Antibody substitutions against a Xylanibacter muris protein

The target is the T9SS type A sorting domain-containing protein of Xylanibacter muris, possibly just one domain of it.

Target sequence: PNPFVTSTDIKVNIPTSANTAMLNIYDLSGKQIKSIQVNERGEHSIYVTSESLAPGMYIYSLIIDGKLIDTKRMVVTQ

Starting antibody Fv, numbered sequentially along each chain: VH: QVQLQESGPGLVKPSETLSLTCSISGVSISDYLWSWIRQSPGKGLEWIGYIYYGGKTNYNPSLKSRLTISVDTSKNQFSLKITSVTAADTAVYYCASRDYDSIFAFEYWGQGTPVTVSS VL: EIVLTQSPATLSVSPGGRASLSCRASQSIEYALSWYQQKPGQAPRLVIYGASYLETDISPRFSGSRSGTDFNLTISRMQSGDFAVYFCQQSHNGTYTFGQGTKLEIK

Co-folded model of the target and the binder:
Amino acid sequence: PNPFVTSTDIKVNIPTSANTAMLNIYDLSGKQIKSIQVNERGEHSIYVTSESLAPGMYIYSLIIDGKLIDTKRMVVTQ
Amino acid sequence: QVQLQESGPGLVKPSETLSLTCSISGVSISDYLWSWIRQSPGKGLEWIGYIYYGGKTNYNPSLKSRLTISVDTSKNQFSLKITSVTAADTAVYYCASRDYDSIFAFEYWGQGTPVTVSS
Amino acid sequence: EIVLTQSPATLSVSPGGRASLSCRASQSIEYALSWYQQKPGQAPRLVIYGASYLETDISPRFSGSRSGTDFNLTISRMQSGDFAVYFCQQSHNGTYTFGQGTKLEIK
Repeated sequence: PNPFVTSTDIKVNIPTSANTAMLNIYDLSGKQIKSIQVNERGEHSIYVTSESLAPGMYIYSLIIDGKLIDTKRMVVTQ
Repeated sequence: QVQLQESGPGLVKPSETLSLTCSISGVSISDYLWSWIRQSPGKGLEWIGYIYYGGKTNYNPSLKSRLTISVDTSKNQFSLKITSVTAADTAVYYCASRDYDSIFAFEYWGQGTPVTVSS
Repeated sequence: EIVLTQSPATLSVSPGGRASLSCRASQSIEYALSWYQQKPGQAPRLVIYGASYLETDISPRFSGSRSGTDFNLTISRMQSGDFAVYFCQQSHNGTYTFGQGTKLEIK
């Protein structure tokens, strides 16, 4: 879910040919808060918790082989 | 359409305070990160600082001790103050912005306003 | 602090030709590199973000690429409106620096 209180699942589809895949989480200024290495390929969900995230708005980006694929907003609530 | 326009004095005396305002139209100020950037022949483009959601700021460390960036939501404006100016602060000053969904580049810029620091 | 070094300082290209501009980061910035075009008397204009993504309304004759900390902007089939100064900009981890610029001029 988005917004979420404790956790959410982010659906992704990562090519089997990808060497690296990262899900990066930033605050609204662009400062990196978390970086999650994604080892699975194909369609799946990435589990993200609110641990270490204060309530507020954040940006997440999927980076495959060092290339930005997508950027979306997410909201953490109480 | 996001539109930005810088305004303020074009001439400032050494040791005094440079004060500029950026007027914003076409968007809500709360949906964007608002930045000041300057350009001079000696230093090229230099990021000064930004203000974003909740009034949070981040300043270029080389200028931080002399900077204040603030927002006036009632006027849909944000401002820059640089204290104790010297000739090194002579530049064209731009306000610029990005929305929060964009990848970290400044999509919108004002036309720029020249500021000279001179006796 | 992250330093961006652009080369060459000036590049001369004939109309219809191909230009390749380089920007090197002093440390890893991943994909956080953007390119701007600036014409005399105008503000910079965003052309590429995220190392390789075209900004809205920018011709696909522009392309960006990355190899490690080396970034390139390529402009094919140069038109009169492409002759300008180009700046790279990093946005890694919430800070910003700009390269010193490459002037792209008519040969």

Every structure and outcome here is a computed prediction, and no binding was measured.

Trial 1. Q: After heavy-chain Arg98Ser/Tyr100Phe and light-chain Glu30Tyr, does predicted binding go down?
A: Yes, it is predicted to fall sharply. In the starting CDR-H3, Arg98 hydrogen-bonds to the backbone of target Leu28, and Tyr100 rests against target Leu28 and Arg73. Glu30, in CDR-L1, only grazes the target. The variant has no reliable pose, and no single substitution can be blamed yet. The starting design remains the running best.

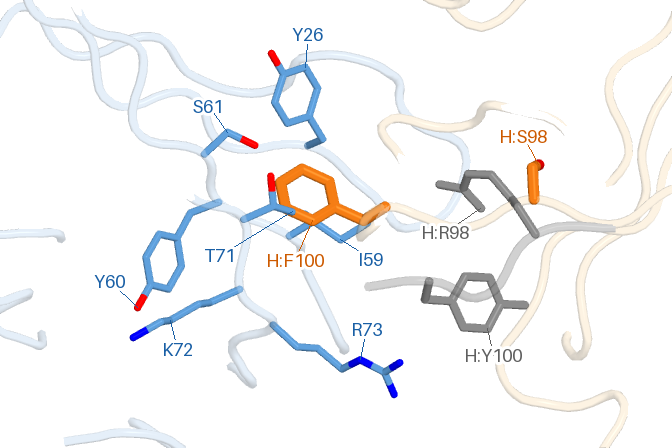
Heavy-chain Arg98Ser/Tyr100Phe is overlaid on the earlier pose near target Ile59 and Arg73, with old side chains gray, new ones orange and target residues blue. Each close-up shows one of several predicted models, with close polar atoms joined by dashes; the text follows the consensus of the predictions, so the two can differ.

Trial 2. Q: If we make heavy-chain Tyr50Asn, do we lose predicted affinity?
A: Yes, predicted affinity falls. This CDR-H2 tyrosine lies against Ser29 in a target loop. Asparagine leaves the placement uncertain, perhaps because a short amide cannot replace the broad ring. Tyr50 stays.

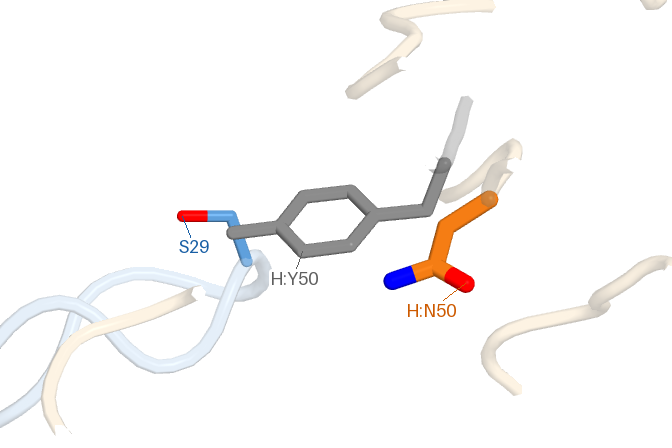
Heavy-chain Tyr50Asn is shown beside target Ser29.

Trial 3. Q: If heavy-chain Arg98Ser were the only difference from the running best, would predicted binding remain the same?
A: No, it would be expected to drop steeply, so this substitution is damaging even without its partners from trial 1. No dependable pose emerges. Serine is probably too short to reach the target Leu28 backbone as arginine does. Arg98 stays.

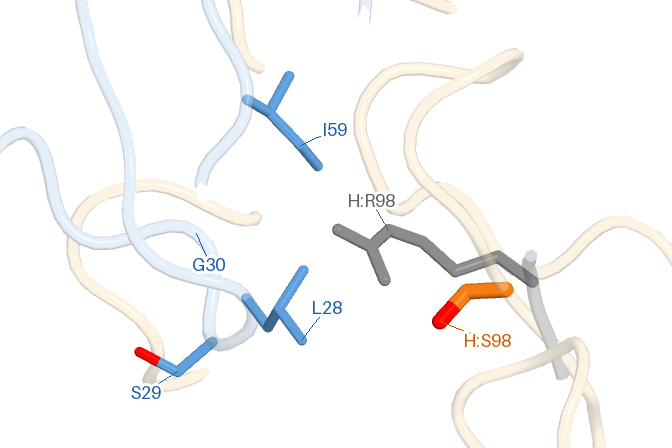
Heavy-chain Arg98Ser is shown with target Leu28, Ser29 and Gly30.

Trial 4. Q: After heavy-chain Tyr52Lys/Phe104Trp and light-chain Gly94Ser, does predicted binding weaken?
A: Yes, the modelled loss is large. Tyr52 in CDR-H2 covers target Leu28 and Ser29, Gly94 in CDR-L3 makes a backbone-to-backbone hydrogen bond with target Gly30, and Phe104 in CDR-H3 has no lasting contact. The variant cannot be placed reliably. Disturbing that target loop from both chains may be the cause, and all three substitutions are dropped.

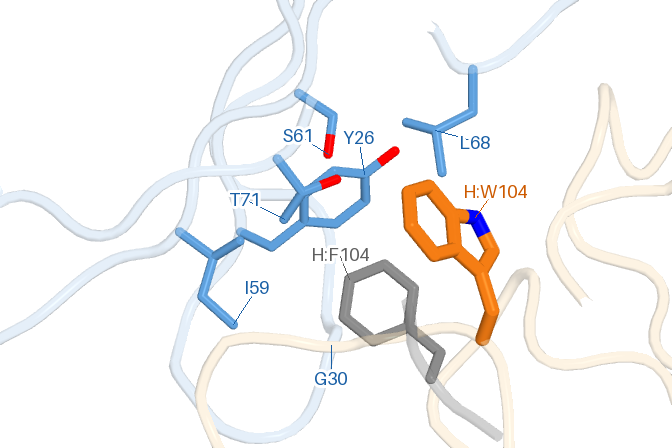
Heavy-chain Phe104Trp is overlaid on the earlier pose near target Tyr26, Ile59 and Leu68.

Trial 5. Q: If we make heavy-chain Ile103Val/Phe104Leu, do we lose predicted affinity?
A: Yes, predicted affinity falls a long way, and the pose becomes uncertain. Ile103 only brushes target Thr71 and Phe104 has no stable contact, so contacts do not explain this. The larger side chains may support the shape of CDR-H3, and both stay.

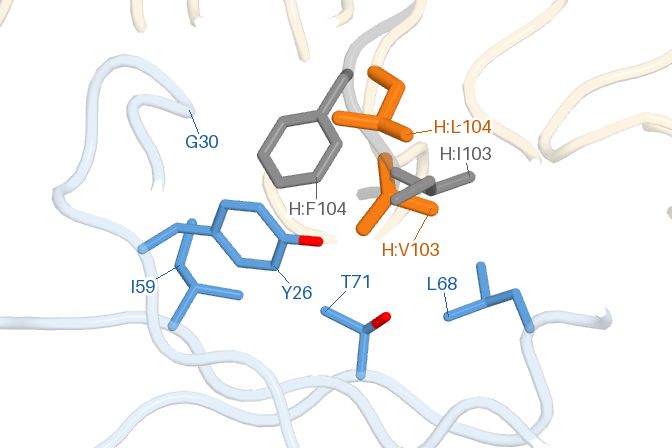
Heavy-chain Ile103Val/Phe104Leu is overlaid on the earlier pose near target Tyr26, Leu68 and Thr71.

Trial 6. Q: If heavy-chain Tyr53Asp were the only change, would predicted binding remain the same?
A: No, it would be expected to increase. The CDR-H2 tyrosine touches target Leu28 and Met57, whereas aspartate touches only Leu28. The ring seems dispensable, though the contacts give no clear reason for a gain. This variant becomes the running best.

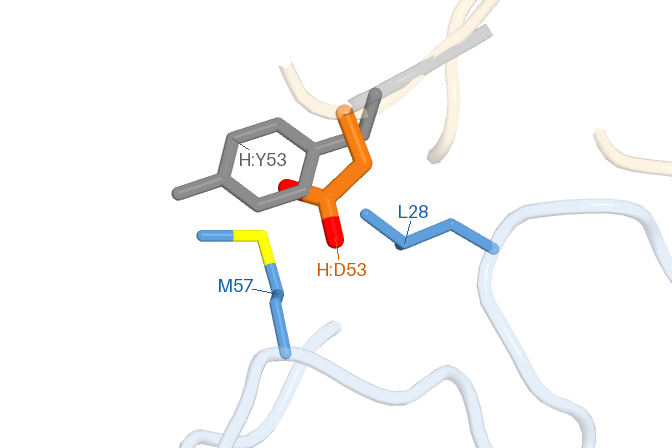
Heavy-chain Tyr53Asp is shown with target Leu28 and Met57.

Trial 7. Q: After heavy-chain Tyr100Leu/Phe104Asp and light-chain Tyr96Phe, does predicted binding go down?
A: Yes, it is predicted to go far down, with no trustworthy pose. Tyr100 lies against target Leu28 and Arg73, while Phe104 and CDR-L3 Tyr96 lack persistent contacts. Losing two CDR-H3 rings and putting a charge near hydrophobic target residues could both hurt, but the effects cannot be separated. None is kept.

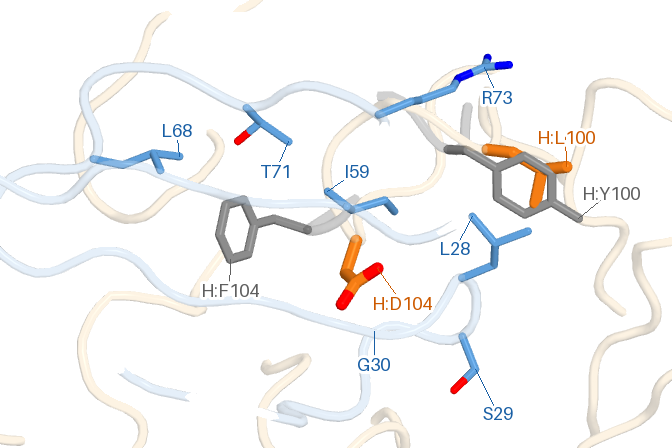
Heavy-chain Tyr100Leu/Phe104Asp is overlaid on the earlier pose near target Leu28, Leu68 and Arg73.

Trial 8. Q: If we make light-chain Gly50Asp, do we lose predicted affinity?
A: No, predicted affinity is roughly kept. The CDR-L2 glycine hardly reaches Leu68 on a target strand, while aspartate sits against it. A carboxylate is a poor partner for leucine, which may be why the added contact brings no clear benefit. Gly50 stays.

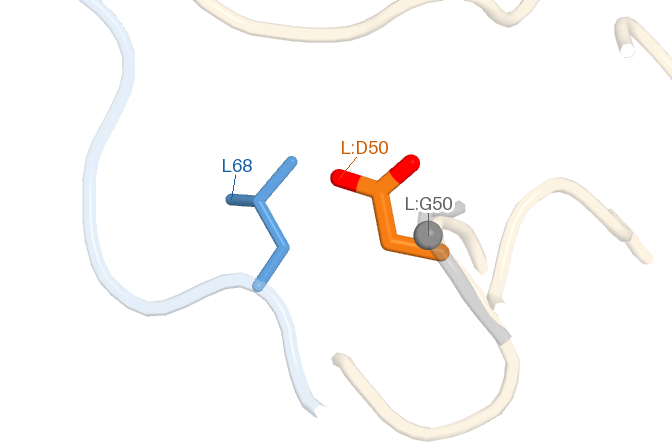
Light-chain Gly50Asp is shown beside target Leu68.

Trial 9. Q: If light-chain Tyr53Asn were the only difference from the running best, would predicted binding remain the same?
A: No, it would be expected to rise. This CDR-L2 tyrosine hydrogen-bonds to the backbone of target Leu68 and also packs against that residue. Asparagine keeps the bond, and light-chain Tyr49 takes up the packing. A compact amide may fit this strand more comfortably. The substitution is carried forward.

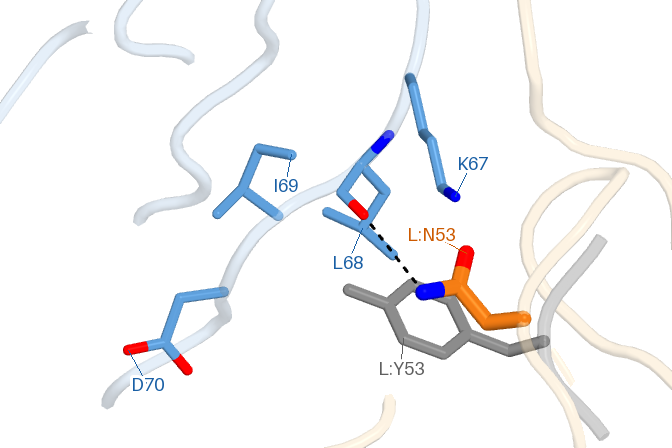
Light-chain Tyr53Asn is shown with target Lys67, Leu68 and Ile69.

Trial 10. Q: After heavy-chain Tyr52Lys, does predicted binding go down?
A: Yes, the computed drop is large, and the antibody finds no convincing pose. Tested alone, this substitution from trial 4 suggests that a flexible, charged lysine cannot replace a flat ring over target Leu28 and Ser29. Tyr52 stays.

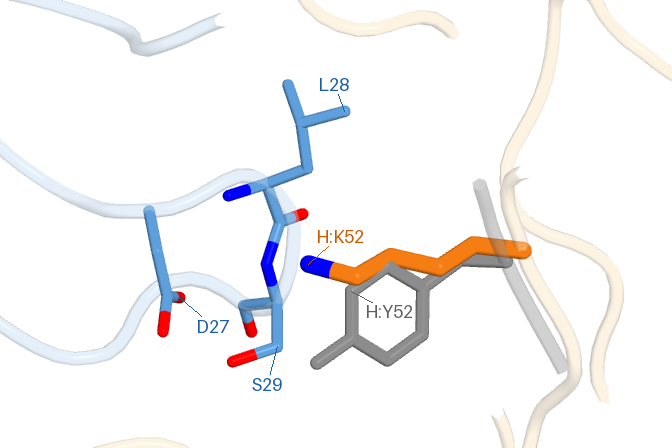
Heavy-chain Tyr52Lys is overlaid on the earlier pose near target Asp27, Leu28 and Ser29.

Trial 11. Q: If we make light-chain Ser52Lys/Asn93Asp, do we lose predicted affinity?
A: No, we gain predicted affinity. In CDR-L2, Ser52 scarcely meets target Lys67, but the longer lysine lies along Gly66 and Lys67 and hydrogen-bonds to the Asp65 backbone. In CDR-L3, Asn93 bonds to the target Gln32 backbone, whereas aspartate merely grazes target Lys31. Elsewhere, heavy-chain Leu33 and Phe104 gain packing on target Ser29 and Tyr26 respectively, and light-chain Glu30 bonds to target Gln32. Target Arg73 loses its salt bridges with heavy-chain Asp31 and Asp99 and its packing with Tyr100. The lysine's reach may help, but neither substitution is isolated. Both join the running best.

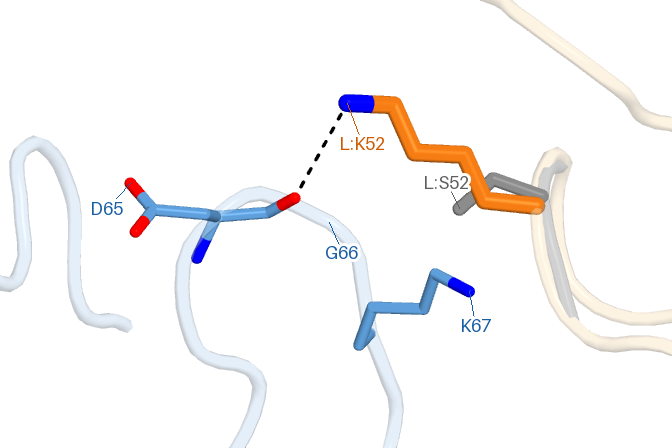
Light-chain Ser52Lys is shown near target Asp65, Gly66 and Lys67, with the old binder overlaid on the new pose.

Trial 12. Q: If light-chain Gly94Trp were the only change, would predicted binding remain the same?
A: No, it would be expected to decrease greatly. Gly94 now skims target Ser29 and Lys31, and tryptophan skims only Ser29. Light-chain Tyr96 loses its hydrogen bond to the target Ser29 backbone, and light-chain Lys52 its packing on target Lys67. The bulky ring probably shifts the light chain, so Gly94 stays.

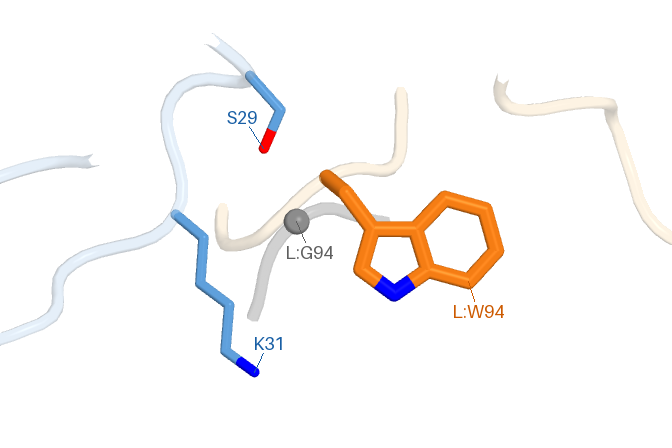
Light-chain Gly94Trp is shown with target Ser29 and Lys31.

Trial 13. Q: After heavy-chain Tyr50Lys and light-chain Asp93Phe/Tyr96Lys, does predicted binding weaken?
A: Yes, it is predicted to weaken severely, and no firm pose is found. Both tyrosines hold target Ser29, Tyr50 by packing and Tyr96 by a bond to its backbone, while Asp93 is marginal. Removing both rings is a plausible cause, consistent with trial 2, though individual effects are unknown. The running best stands.

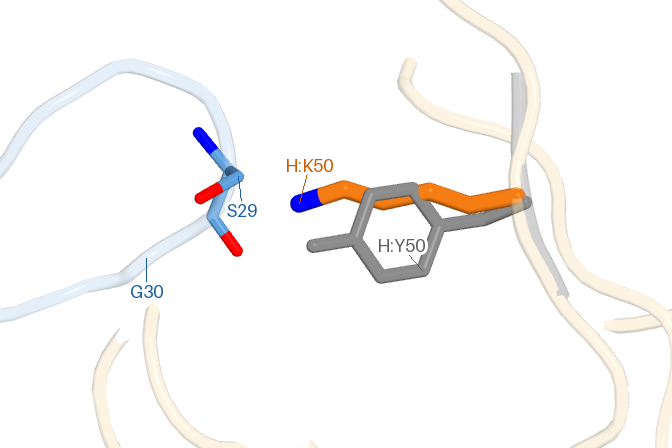
Heavy-chain Tyr50Lys is overlaid on the earlier pose near target Ser29 and Gly30.

Trial 14. Q: If we make heavy-chain Leu33Val/Tyr100Phe/Asp101Glu, do we lose predicted affinity?
A: No, predicted affinity stays about level. In CDR-H1, valine gives up leucine's packing on target Ser29 and only brushes Leu28. Phe100 keeps target Leu28 and adds Ile59. Glu101 retains the salt bridge to target Arg73 and adds packing on it and Thr71, while heavy-chain Asp31 regains its bridge to Arg73. Gains and losses may cancel, and the set is not adopted.

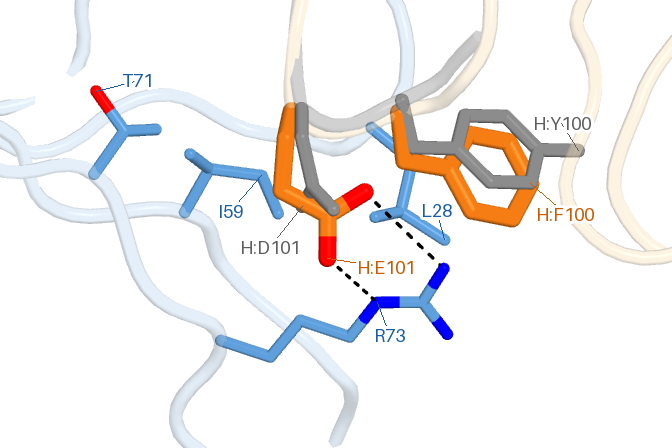
Heavy-chain Tyr100Phe/Asp101Glu is shown with target Leu28, Ile59, Thr71 and Arg73.

Trial 15. Q: If heavy-chain Asn58Asp/Glu107Tyr and light-chain Glu30Ser were the only differences from the running best, would predicted binding remain the same?
A: No, it would be expected to improve. Glu30 hydrogen-bonds to target Gln32 and Ser35, and serine keeps only the Gln32 bond. Heavy-chain positions 58 (CDR-H2) and 107 (CDR-H3) have no regular contact before or after. The salt bridge from heavy-chain Asp31 to target Arg73 returns, but it also did so in trial 14, so the gain is not clearly explained. All three are carried forward.

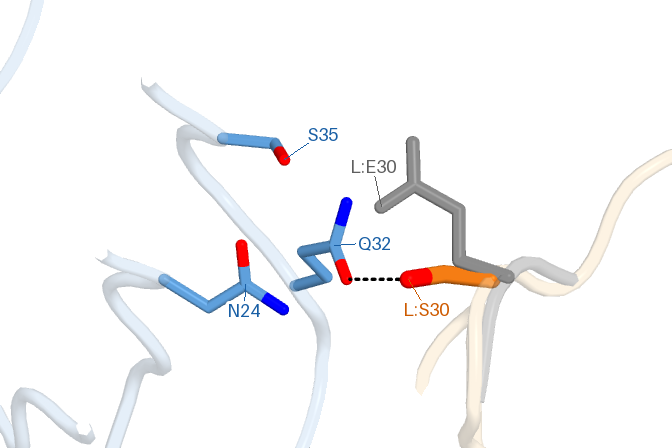
Light-chain Glu30Ser is shown with target Asn24, Gln32 and Ser35.

Trial 16. Q: After heavy-chain Phe106Trp, does predicted binding go down?
A: No, it is predicted to stay about level. Neither ring at this CDR-H3 position makes sustained contact with the target, which may explain the tolerance. Phe106 stays.

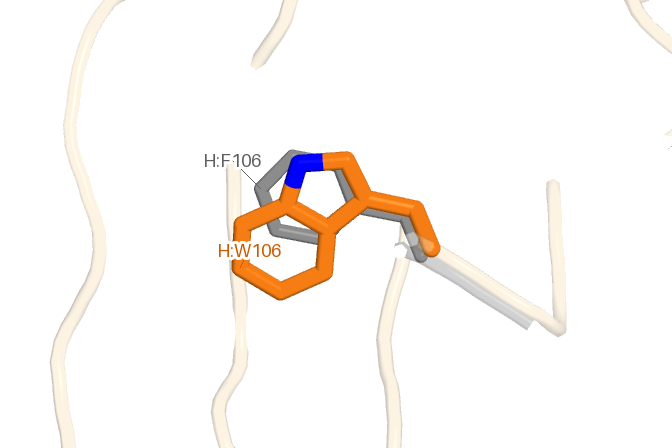
Heavy-chain Phe106Trp is shown with no target residue near enough to draw.

The overall best design comes from trial 15 and carries heavy-chain Tyr53Asp/Asn58Asp/Glu107Tyr and light-chain Glu30Ser/Ser52Lys/Tyr53Asn/Asn93Asp. It is predicted to bind far better than the starting design, with a confidently modelled interface.

Final sequences: VH: QVQLQESGPGLVKPSETLSLTCSISGVSISDYLWSWIRQSPGKGLEWIGYIYDGGKTDYNPSLKSRLTISVDTSKNQFSLKITSVTAADTAVYYCASRDYDSIFAFYYWGQGTPVTVSS VL: EIVLTQSPATLSVSPGGRASLSCRASQSISYALSWYQQKPGQAPRLVIYGAKNLETDISPRFSGSRSGTDFNLTISRMQSGDFAVYFCQQSHDGTYTFGQGTKLEIK

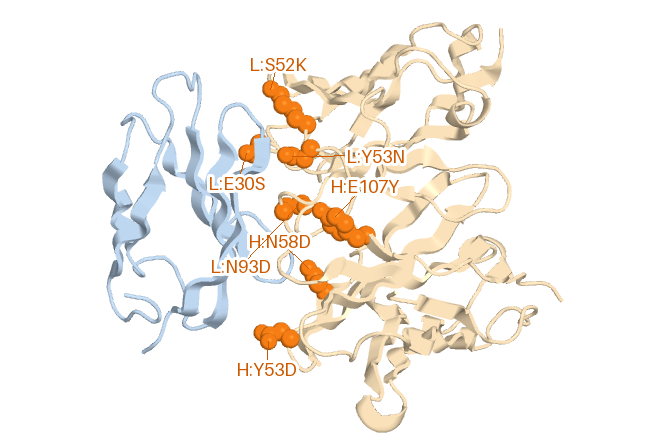
The final complex is shown with the target pale blue, the binder pale orange and substituted side chains as orange spheres.

The predictions favor a binder that encloses target Leu28 and Ser29, with aromatic rings at heavy-chain 50, 52 and 100, and backbone hydrogen bonds from heavy-chain Arg98 and light-chain Tyr96. Target Arg73 pairs with acidic side chains at heavy-chain 31 and 101, while hydrophobic heavy-chain Ile103 and Phe104 together cover target Tyr26 and Leu68. Along target Asp65 to Leu68, the favored design bonds to the backbone through a long light-chain Lys52 and a compact Asn53, with Tyr31 against target Ile63 and Gly66. Light-chain Ser30 and His92 hold target Gln32.

The predictions disfavor shortening heavy-chain Arg98 to serine, replacing heavy-chain Tyr50 or Tyr52 with non-aromatic polar residues, shrinking heavy-chain Ile103 and Phe104 together, and adding bulk at light-chain Gly94. Position 53 of each chain, by contrast, does better with a small polar residue than with tyrosine.